# Replacements in a nanobody facing bacterial ribonuclease P protein

The surface covered by the nanobody lay on the protein component of bacterial ribonuclease P. It ran from the polar end of a helix across exposed strands and their loops, where leucines sat among lysines.

Target sequence: MLPRGNRLTSKRDFERVKQKGTLFNKGSIGLSVYNRGDQKPTRVGIIVSLKVSKKAVDRNKIKRMIRESIRRKLDSFKKGYDIVFLTKTSIIDKDSKSVDGNIANLLERGGLVEK

Starting nanobody (VHH, 123 residues): QVQLQESGGGLVQAGGSLRLSCAASGRTDSVNAMGWFRQAPGKEREFVTAINWWFGSTNYADSVKGRFTISRDNAKNTAYLQMNSLKPEDTAVYYCAGTNRLVLDSRSQVNYWGQGTQVTVSS

Modelled complex:
């Protein structure tokens, strides 16, 4: 689990990121980035649609894989963003190493990581 | 850079049908939704319809619901607009639009425009 302060939880906040964020793509993963313009912790949401798999076990496995990659990078996150990870159906065939690399790429391109 | 190539416009009698196409080329991985806007003489360019690439979800302006259907072919990076039961009020230049956002329902979200194609519906 991500720390509570780094979780995007409300329906309204998810919709704002989906509607107003800039969406970056790499492999089977997309990242929508919304700049809140404040200095509060960056919050993260993850969407794995039923189109990826109708089995909750599969969707939860994918969510865990993405969440673990994010957890390892969390210390380098800039503050002030709401971000949502999205997946294409092809994510079902990807391993954790491939997913981790794509997440790193997206965070850099989205401007989320400190250097 | 993304280029949008439109086709399929023309002249049709009221009650008729037309199908528009819009093919995306270049950095097509930056296009996350596509759709159409239209501009009648003396009016601002207005939203008609869009489809997003992630969920396949569609939205339509109220004036075209039930008459127009947007679809896509992911392999060809192409969106299609089937326009049925056309009315003289549908006469406009139709512009293909693309966005790097998940949602496309207003001009402010558009990153890429096509050149436009004339649709004329005579009574």
């Amino acid at each position: 689990m991500l720390p509570r302060g780094n979780r995007l939880t409300s329906k309204r906040d998810f919709e704002r990121v989906k509607q107003k964020g800039t969406l970056f793509n790499k492999g089977s993963i997309g990242l929508s980035v919304y700049n809140r313009g404040d200095q509060k912790p960056t919050r993260v949401g993850i969407i794995v649609s039923l189109k990826v798999s109708k089995k909750a076990v599969d969707r939860n496995k994918i969510k865990r894989m993405i969440r673990e990659s994010i957890r390892r990078k969390l210390d380098s996150f800039k503050k002030g963003y709401d971000i949502v990870f999205l997946t294409k159906t092809s994510i079902i065939d990807k391993d954790s190493k491939s997913v981790d690399g794509n997440i790193a790429n997206l965070l850099e391109r989205g401007g989320l990581v400190e250097k | 850079q993304v280029q949008l190539q439109e086709s399929g416009g023309g002249l049709v009698q009221a009650g008729g049908s037309l199908r528009l196409s819009c093919a995306a080329s270049g950095r097509t991985d930056s296009v996350n939704a596509m759709g159409w806007f239209r501009q009648a003489p003396g009016k601002e360019r207005e939203f008609v319809t869009a489809i997003n690439w992630w969920f396949g979800s569609t939205n339509y302006a109220d004036s075209v619901k039930g008459r127009f259907t947007i679809s896509r072919d992911n392999a060809k990076n192409t969106a299609y607009l089937q326009m049925n039961s056309l009315k003289p009020e549908d006469t406009a230049v139709y512009y293909c639009a693309g966005t790097n956002r998940l949602v496309l329902d207003s001009r402010s979200q558009v990153n890429y425009w096509g050149q436009g194609t004339q649709v004329t519906v005579s009574s």

Numbering is sequential along each chain and follows no antibody scheme. Structures and outcomes alike were computed, with the effect of each sequence change inferred from a prediction of the complex, and nothing was measured.

In the starting model, binder W54 in CDR2 lay against target L23, N25, I29, G30, L86, T87 and K88, while binder F55 reached target S49, K51 and L86. From CDR1, N32 hydrogen-bonded to target N25 and the backbone of target L23. CDR3 joined that same backbone through N100 and extended toward the target helix with L102 and V103. Each mutant was built on the baseline, meaning the best design up to that point.

## Around the target's exposed strand

In comparison to the baseline, the binder carrying F55→K + G56→A + N100→T showed a large loss of predicted affinity. The model could not place it reliably. F55 had rested against target S49 and L86, with a backbone hydrogen bond to target K51, so a lysine there may have traded a nonpolar contact for charge repulsion. G56 had no regular partner, and N100 had bonded to target L23 through its backbone. The three effects could not be separated.

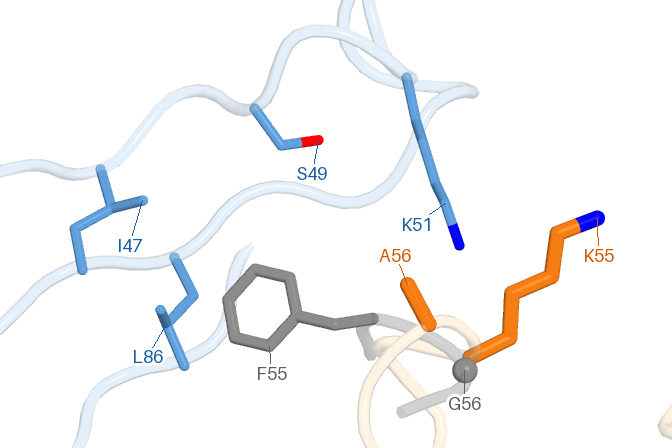
F55→K and G56→A laid onto the baseline pose near target I47, S49, K51 and L86, with old side chains gray, new ones orange and target residues blue. In every panel, a dashed line is a polar contact in that particular model; the text follows the consensus of the predictions, so the two can differ.

Once N32→R + N100→D + L102→E were made, the modelled interaction was severely undermined, and no dependable pose remained. Binder N32 had hydrogen-bonded to target L23 and N25, a fit that a long arginine might not reproduce. Binder L102 had nestled against target K18, L23 and L86. Glutamate could in principle pair with the lysine, but would be a poor neighbour for the leucines. N100→D added another charge beside the same strand.

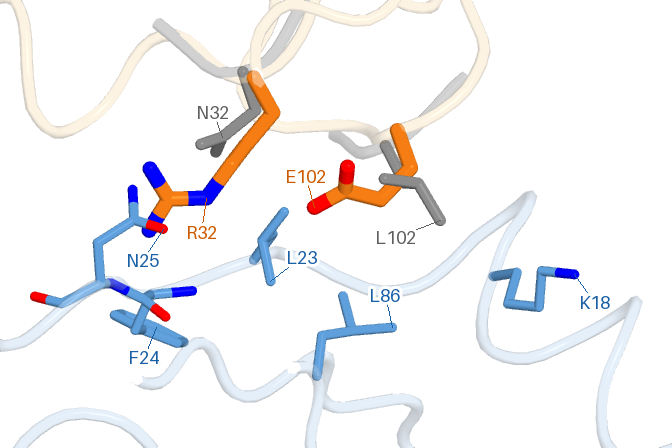
L102→E and N32→R laid onto the baseline pose, with target K18, L23, F24, N25 and L86.

The predicted binding outcome for D29→K, with the baseline as the point of comparison, was a loss. This CDR1 aspartate had hydrogen-bonded to target N25 through its backbone, which lysine could also offer, yet the mutant's placement was uncertain. The contacts did not explain the result. Added positive charge facing a lysine-rich protein was one possible cause.

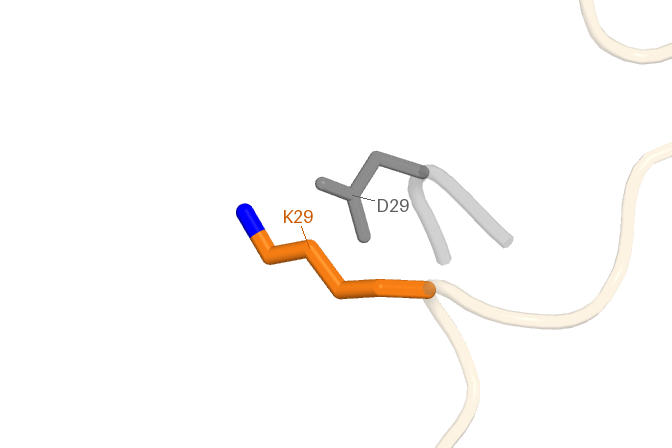
D29→K, with no target residue close enough to be drawn.

The N32→D + F55→Q + L102→V mutant's predicted binding underperformed the baseline, and its position on the target was unresolved. Aspartate lacks the amide with which binder N32 could donate a hydrogen bond to the target L23 backbone. Glutamine made position 55 polar beside target L86, and valine shortened the reach of position 102. Any of these could have contributed.

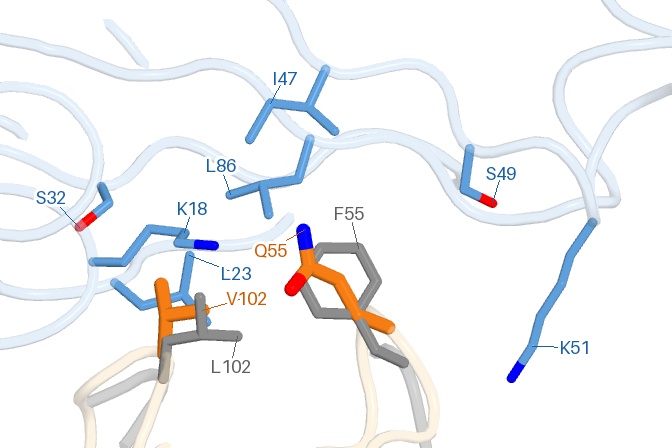
L102→V and F55→Q, with target residues including K18, L23, S49, K51 and L86.

Relative to the baseline, G56→H + N100→Q + Q109→E brought a loss of predicted affinity. This mutant still had a defined pose. Binder Q100 kept the backbone-to-backbone hydrogen bond with target L23, H56 grazed target K51, and binder E109 only brushed target Q19, as the glutamine had. With so little altered, the contacts gave no clear reason for the decline.

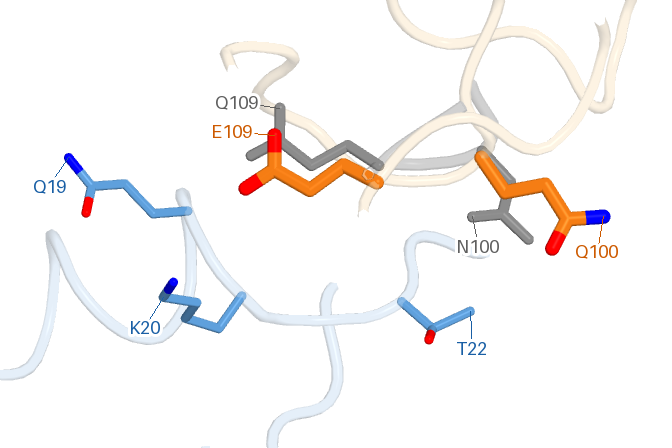
N100→Q and Q109→E, with target Q19, K20 and T22.

## The CDR2 tip and its CDR3 neighbours

With W54→G + N100→Q in place, the computed interaction was greatly weakened, and the model found no convincing arrangement. Glycine removed the whole indole that had spread from target L23 and N25 across to L86 and K88. Since Q100 had been compatible with a defined pose in the previous mutant, the missing tryptophan was the likelier cause, though it was not tested alone.

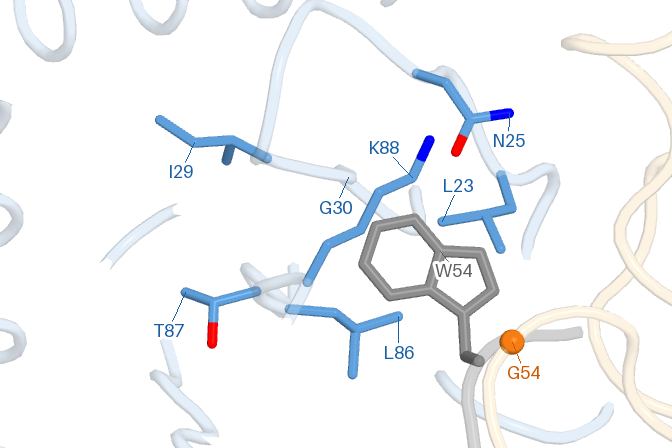
W54→G laid onto the baseline pose, with target L23, N25, I29, G30, L86, T87 and K88.

For N32→I + W54→Y + F55→Q, the predicted outcome against the baseline was a large loss. No trustworthy complex emerged. Tyrosine kept position 54 aromatic, but offered a smaller ring to the patch around target I29 and G30. Isoleucine also removed the side-chain hydrogen bonds of binder N32, and glutamine replaced the nonpolar ring of F55, so this was not a clean test of tyrosine.

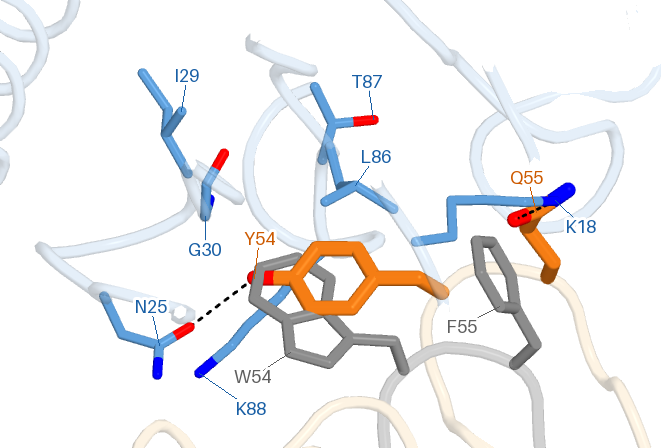
W54→Y and F55→Q, with target K18, N25, I29, G30, L86, T87 and K88.

Predicted binding of the W54→L + V103→W mutant fell far short of the baseline, and its docking was indeterminate. Leucine preserved hydrophobicity at position 54 without the broad, flat face of an indole. Binder V103 had leaned on target Q19 in the helix, where a tryptophan may have been too bulky. Adding an indole to CDR3 evidently did not make up for removing one from CDR2.

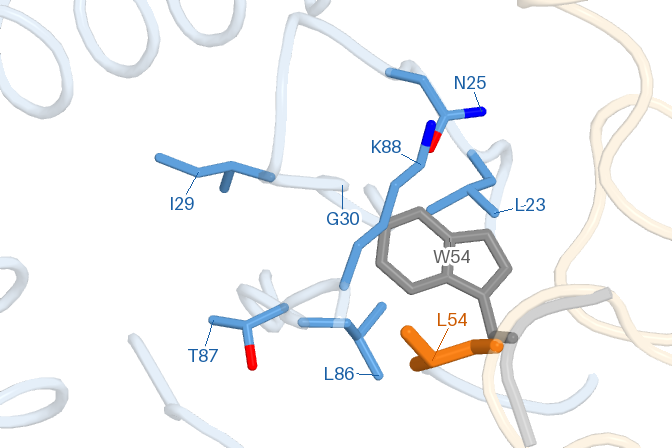
W54→L, with target L23, N25, I29, G30, L86, T87 and K88.

Compared with the baseline, the binder carrying L102→I showed a loss of predicted affinity. It also lacked a well-defined pose. Isoleucine matches leucine in size and hydrophobicity but branches closer to the backbone. This single replacement suggested that the space bounded by target K18, L23 and L86 was sensitive to shape, a reading consistent with the earlier valine and glutamate mutants.

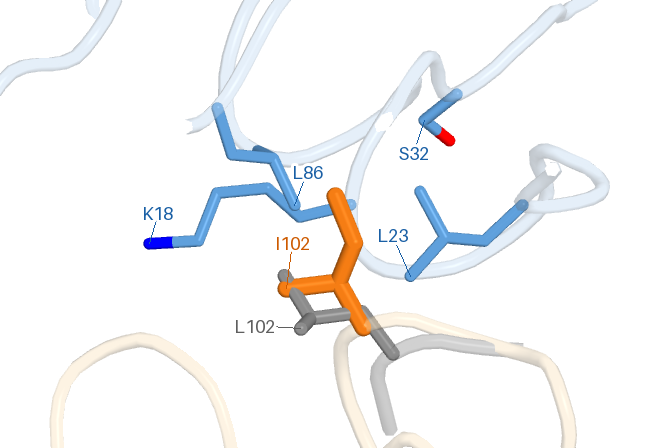
L102→I, with target K18, L23, S32 and L86.

Once N32→Q + F55→W + R101→G were introduced, the modelled interaction was badly undermined, leaving no settled binding mode. Glutamine moved the amide of binder position 32 farther out, possibly past its partners, target L23 and N25. Tryptophan enlarged the ring beside target S49 and L86. Binder R101 had only skimmed target Q19, K20 and G21, but glycine could have loosened CDR3.

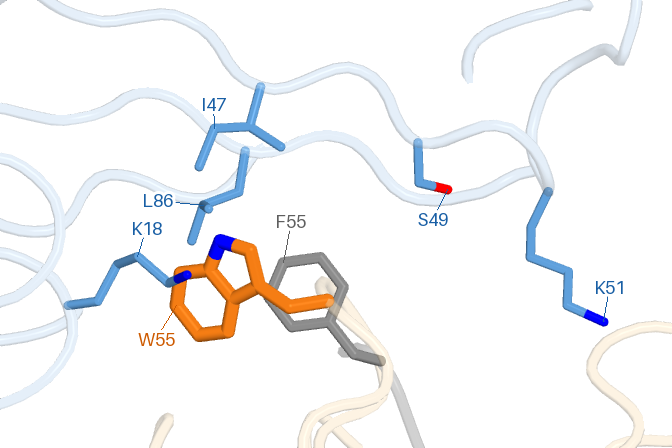
F55→W, with target K18, I47, S49, K51 and L86.

## CDR1 and the flanks of CDR2

The predicted binding outcome for D29→F + A33→T + F55→L, set against the baseline, was a large gain. Neither F29 nor T33 made a lasting contact with the target, and the bonds from binder positions 29 and 32 to target N25 were gone. L55 lightly touched target T87 and K88, away from the old partners of F55.

Unchanged residues picked up new interactions. Binder W54 hydrogen-bonded to the backbone of target G27 and, through its own backbone, to target K88, while binder N100 settled against target T22. A smaller nonpolar neighbour may have let the tryptophan seat better, although no mutant isolated F55→L. All three replacements were carried into the new baseline.

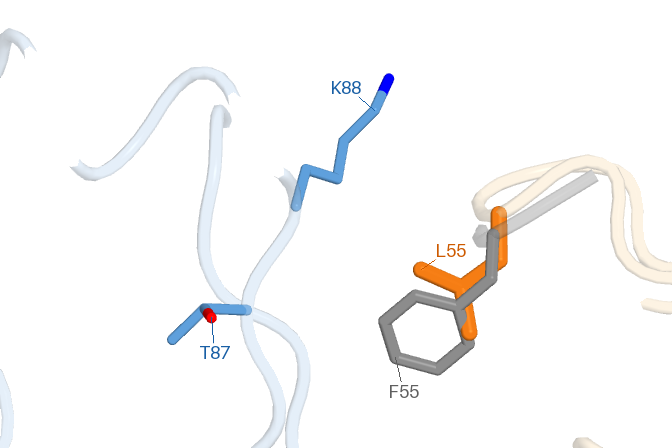
F55→L beside target T87 and K88, with the earlier binder laid onto the mutant's pose.

The W53→L mutant's predicted binding outperformed that baseline. Neither side chain at this CDR2 position touched the target consistently, so the contacts did not account for the gain. An indirect effect on the loop that presents W54 was plausible. L53 was kept in the baseline.

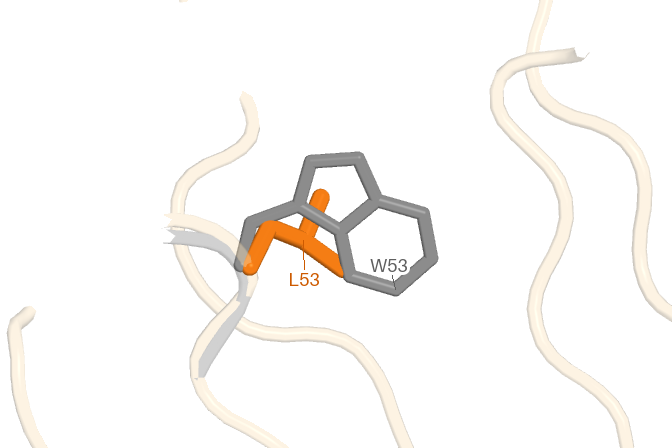
W53→L, with no target residue near enough to be shown.

## The target's strand loops and helix end

Against the updated baseline, the binder carrying W54→G + N100→S showed a steep drop in predicted affinity. The model could not settle on a pose. Glycine gave up both the indole's broad contact and its hydrogen bond to the target G27 backbone. Serine could in principle keep the backbone bond to target L23, but offered less surface to target T22.

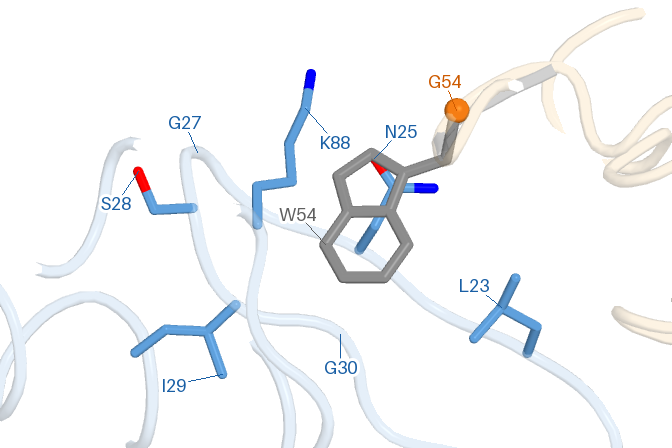
W54→G laid onto the baseline pose, with target L23, N25, G27, S28, I29, G30 and K88.

After N32→W + W54→S, the computed interaction was much weaker, and the binder's location was doubtful. Serine could cover little of the target surface between N25 and K88. At binder position 32, a large ring replaced a compact amide bonded to the target L23 backbone, and may have crowded the strand.

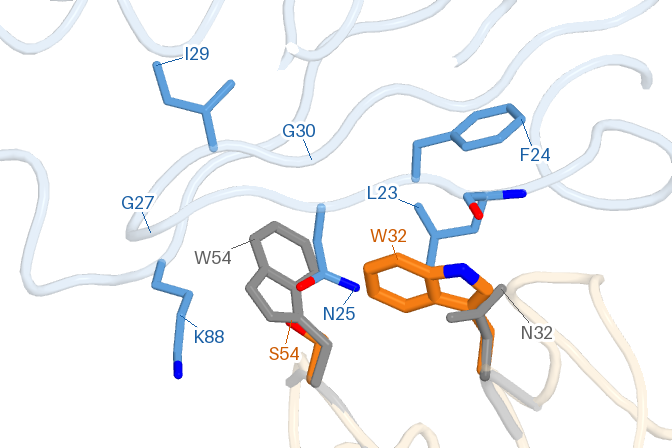
W54→S and N32→W laid onto the baseline pose, with target residues including L23, F24, N25, G27 and K88.

The outcome predicted for W54→Y + R101→D + L102→T was a heavy loss relative to the baseline, with no credible pose. Tyrosine lacks the indole NH suited to bonding with target G27. Binder R101 by now hydrogen-bonded to the target Q19 backbone and lay along target K20, and a short aspartate could not donate that bond. Threonine put a small, polar, branched group where leucine had met target K18 and L23. All three were plausible contributors.

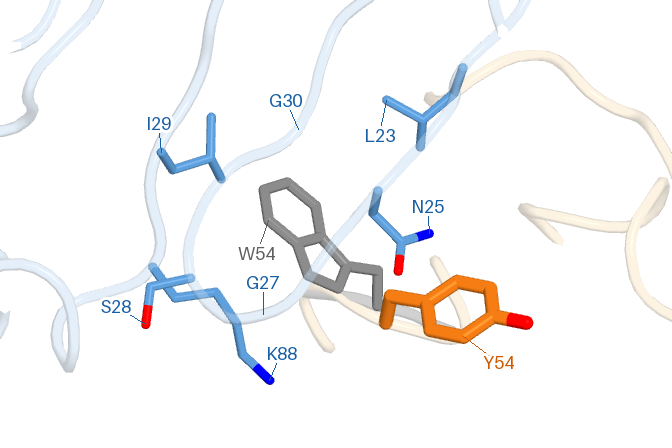
W54→Y laid onto the baseline pose, with target L23, N25, G27, S28, I29, G30 and K88.

In predicted binding, the N52→Q + D105→N mutant outperformed the baseline. Both positions stayed peripheral, with binder Q52 in CDR2 just reaching target L23 and binder N105 in CDR3 just reaching target Q19, like the residues they replaced. Binder W54 gained contact with target S28, hinting at a small adjustment of CDR2. Neither replacement could be credited alone, and both were kept.

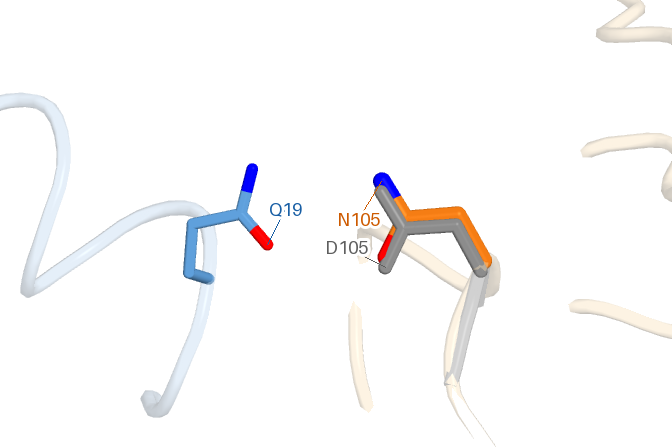
D105→N beside target Q19.

## The assembled interface

The best design overall carried D29→F + A33→T + N52→Q + W53→L + F55→L + D105→N. It was predicted to bind far better than the starting nanobody, and its interface was modelled with confidence.

Final nanobody: QVQLQESGGGLVQAGGSLRLSCAASGRTFSVNTMGWFRQAPGKEREFVTAIQLWLGSTNYADSVKGRFTISRDNAKNTAYLQMNSLKPEDTAVYYCAGTNRLVLNSRSQVNYWGQGTQVTVSS

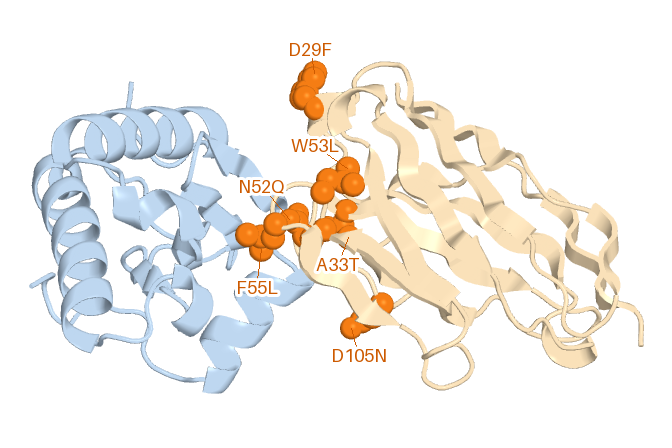
The whole final complex, with the target pale blue, the binder pale orange and the side chains that differ from the start as orange spheres.

The predictions favored a tryptophan at binder position 54, spread over target N25, S28, I29, G30, L86, T87 and K88 and hydrogen-bonded to G27 and K88. Along the target strand, they favored compact asparagines at binder positions 32 and 100, both bonded to the L23 backbone. Every mutant that altered one of these three positions scored below its baseline, although each carried other replacements too.

At the helix end, the favored binder had a leucine at 102 against target K18 and L23, where even isoleucine lowered predicted affinity. Binder R101 and Q109 supplied hydrogen bonds to target Q19, with V103 resting against it.

The predicted gains came from changes around these anchors: leucines on either side of W54, one of them meeting target K88, and replacements at positions with little or no direct contact. The predictions argued against shrinking W54, putting a β-branched or charged residue at 102, or placing lysine at 29. More tentatively, they also disfavored polar or larger side chains at 55.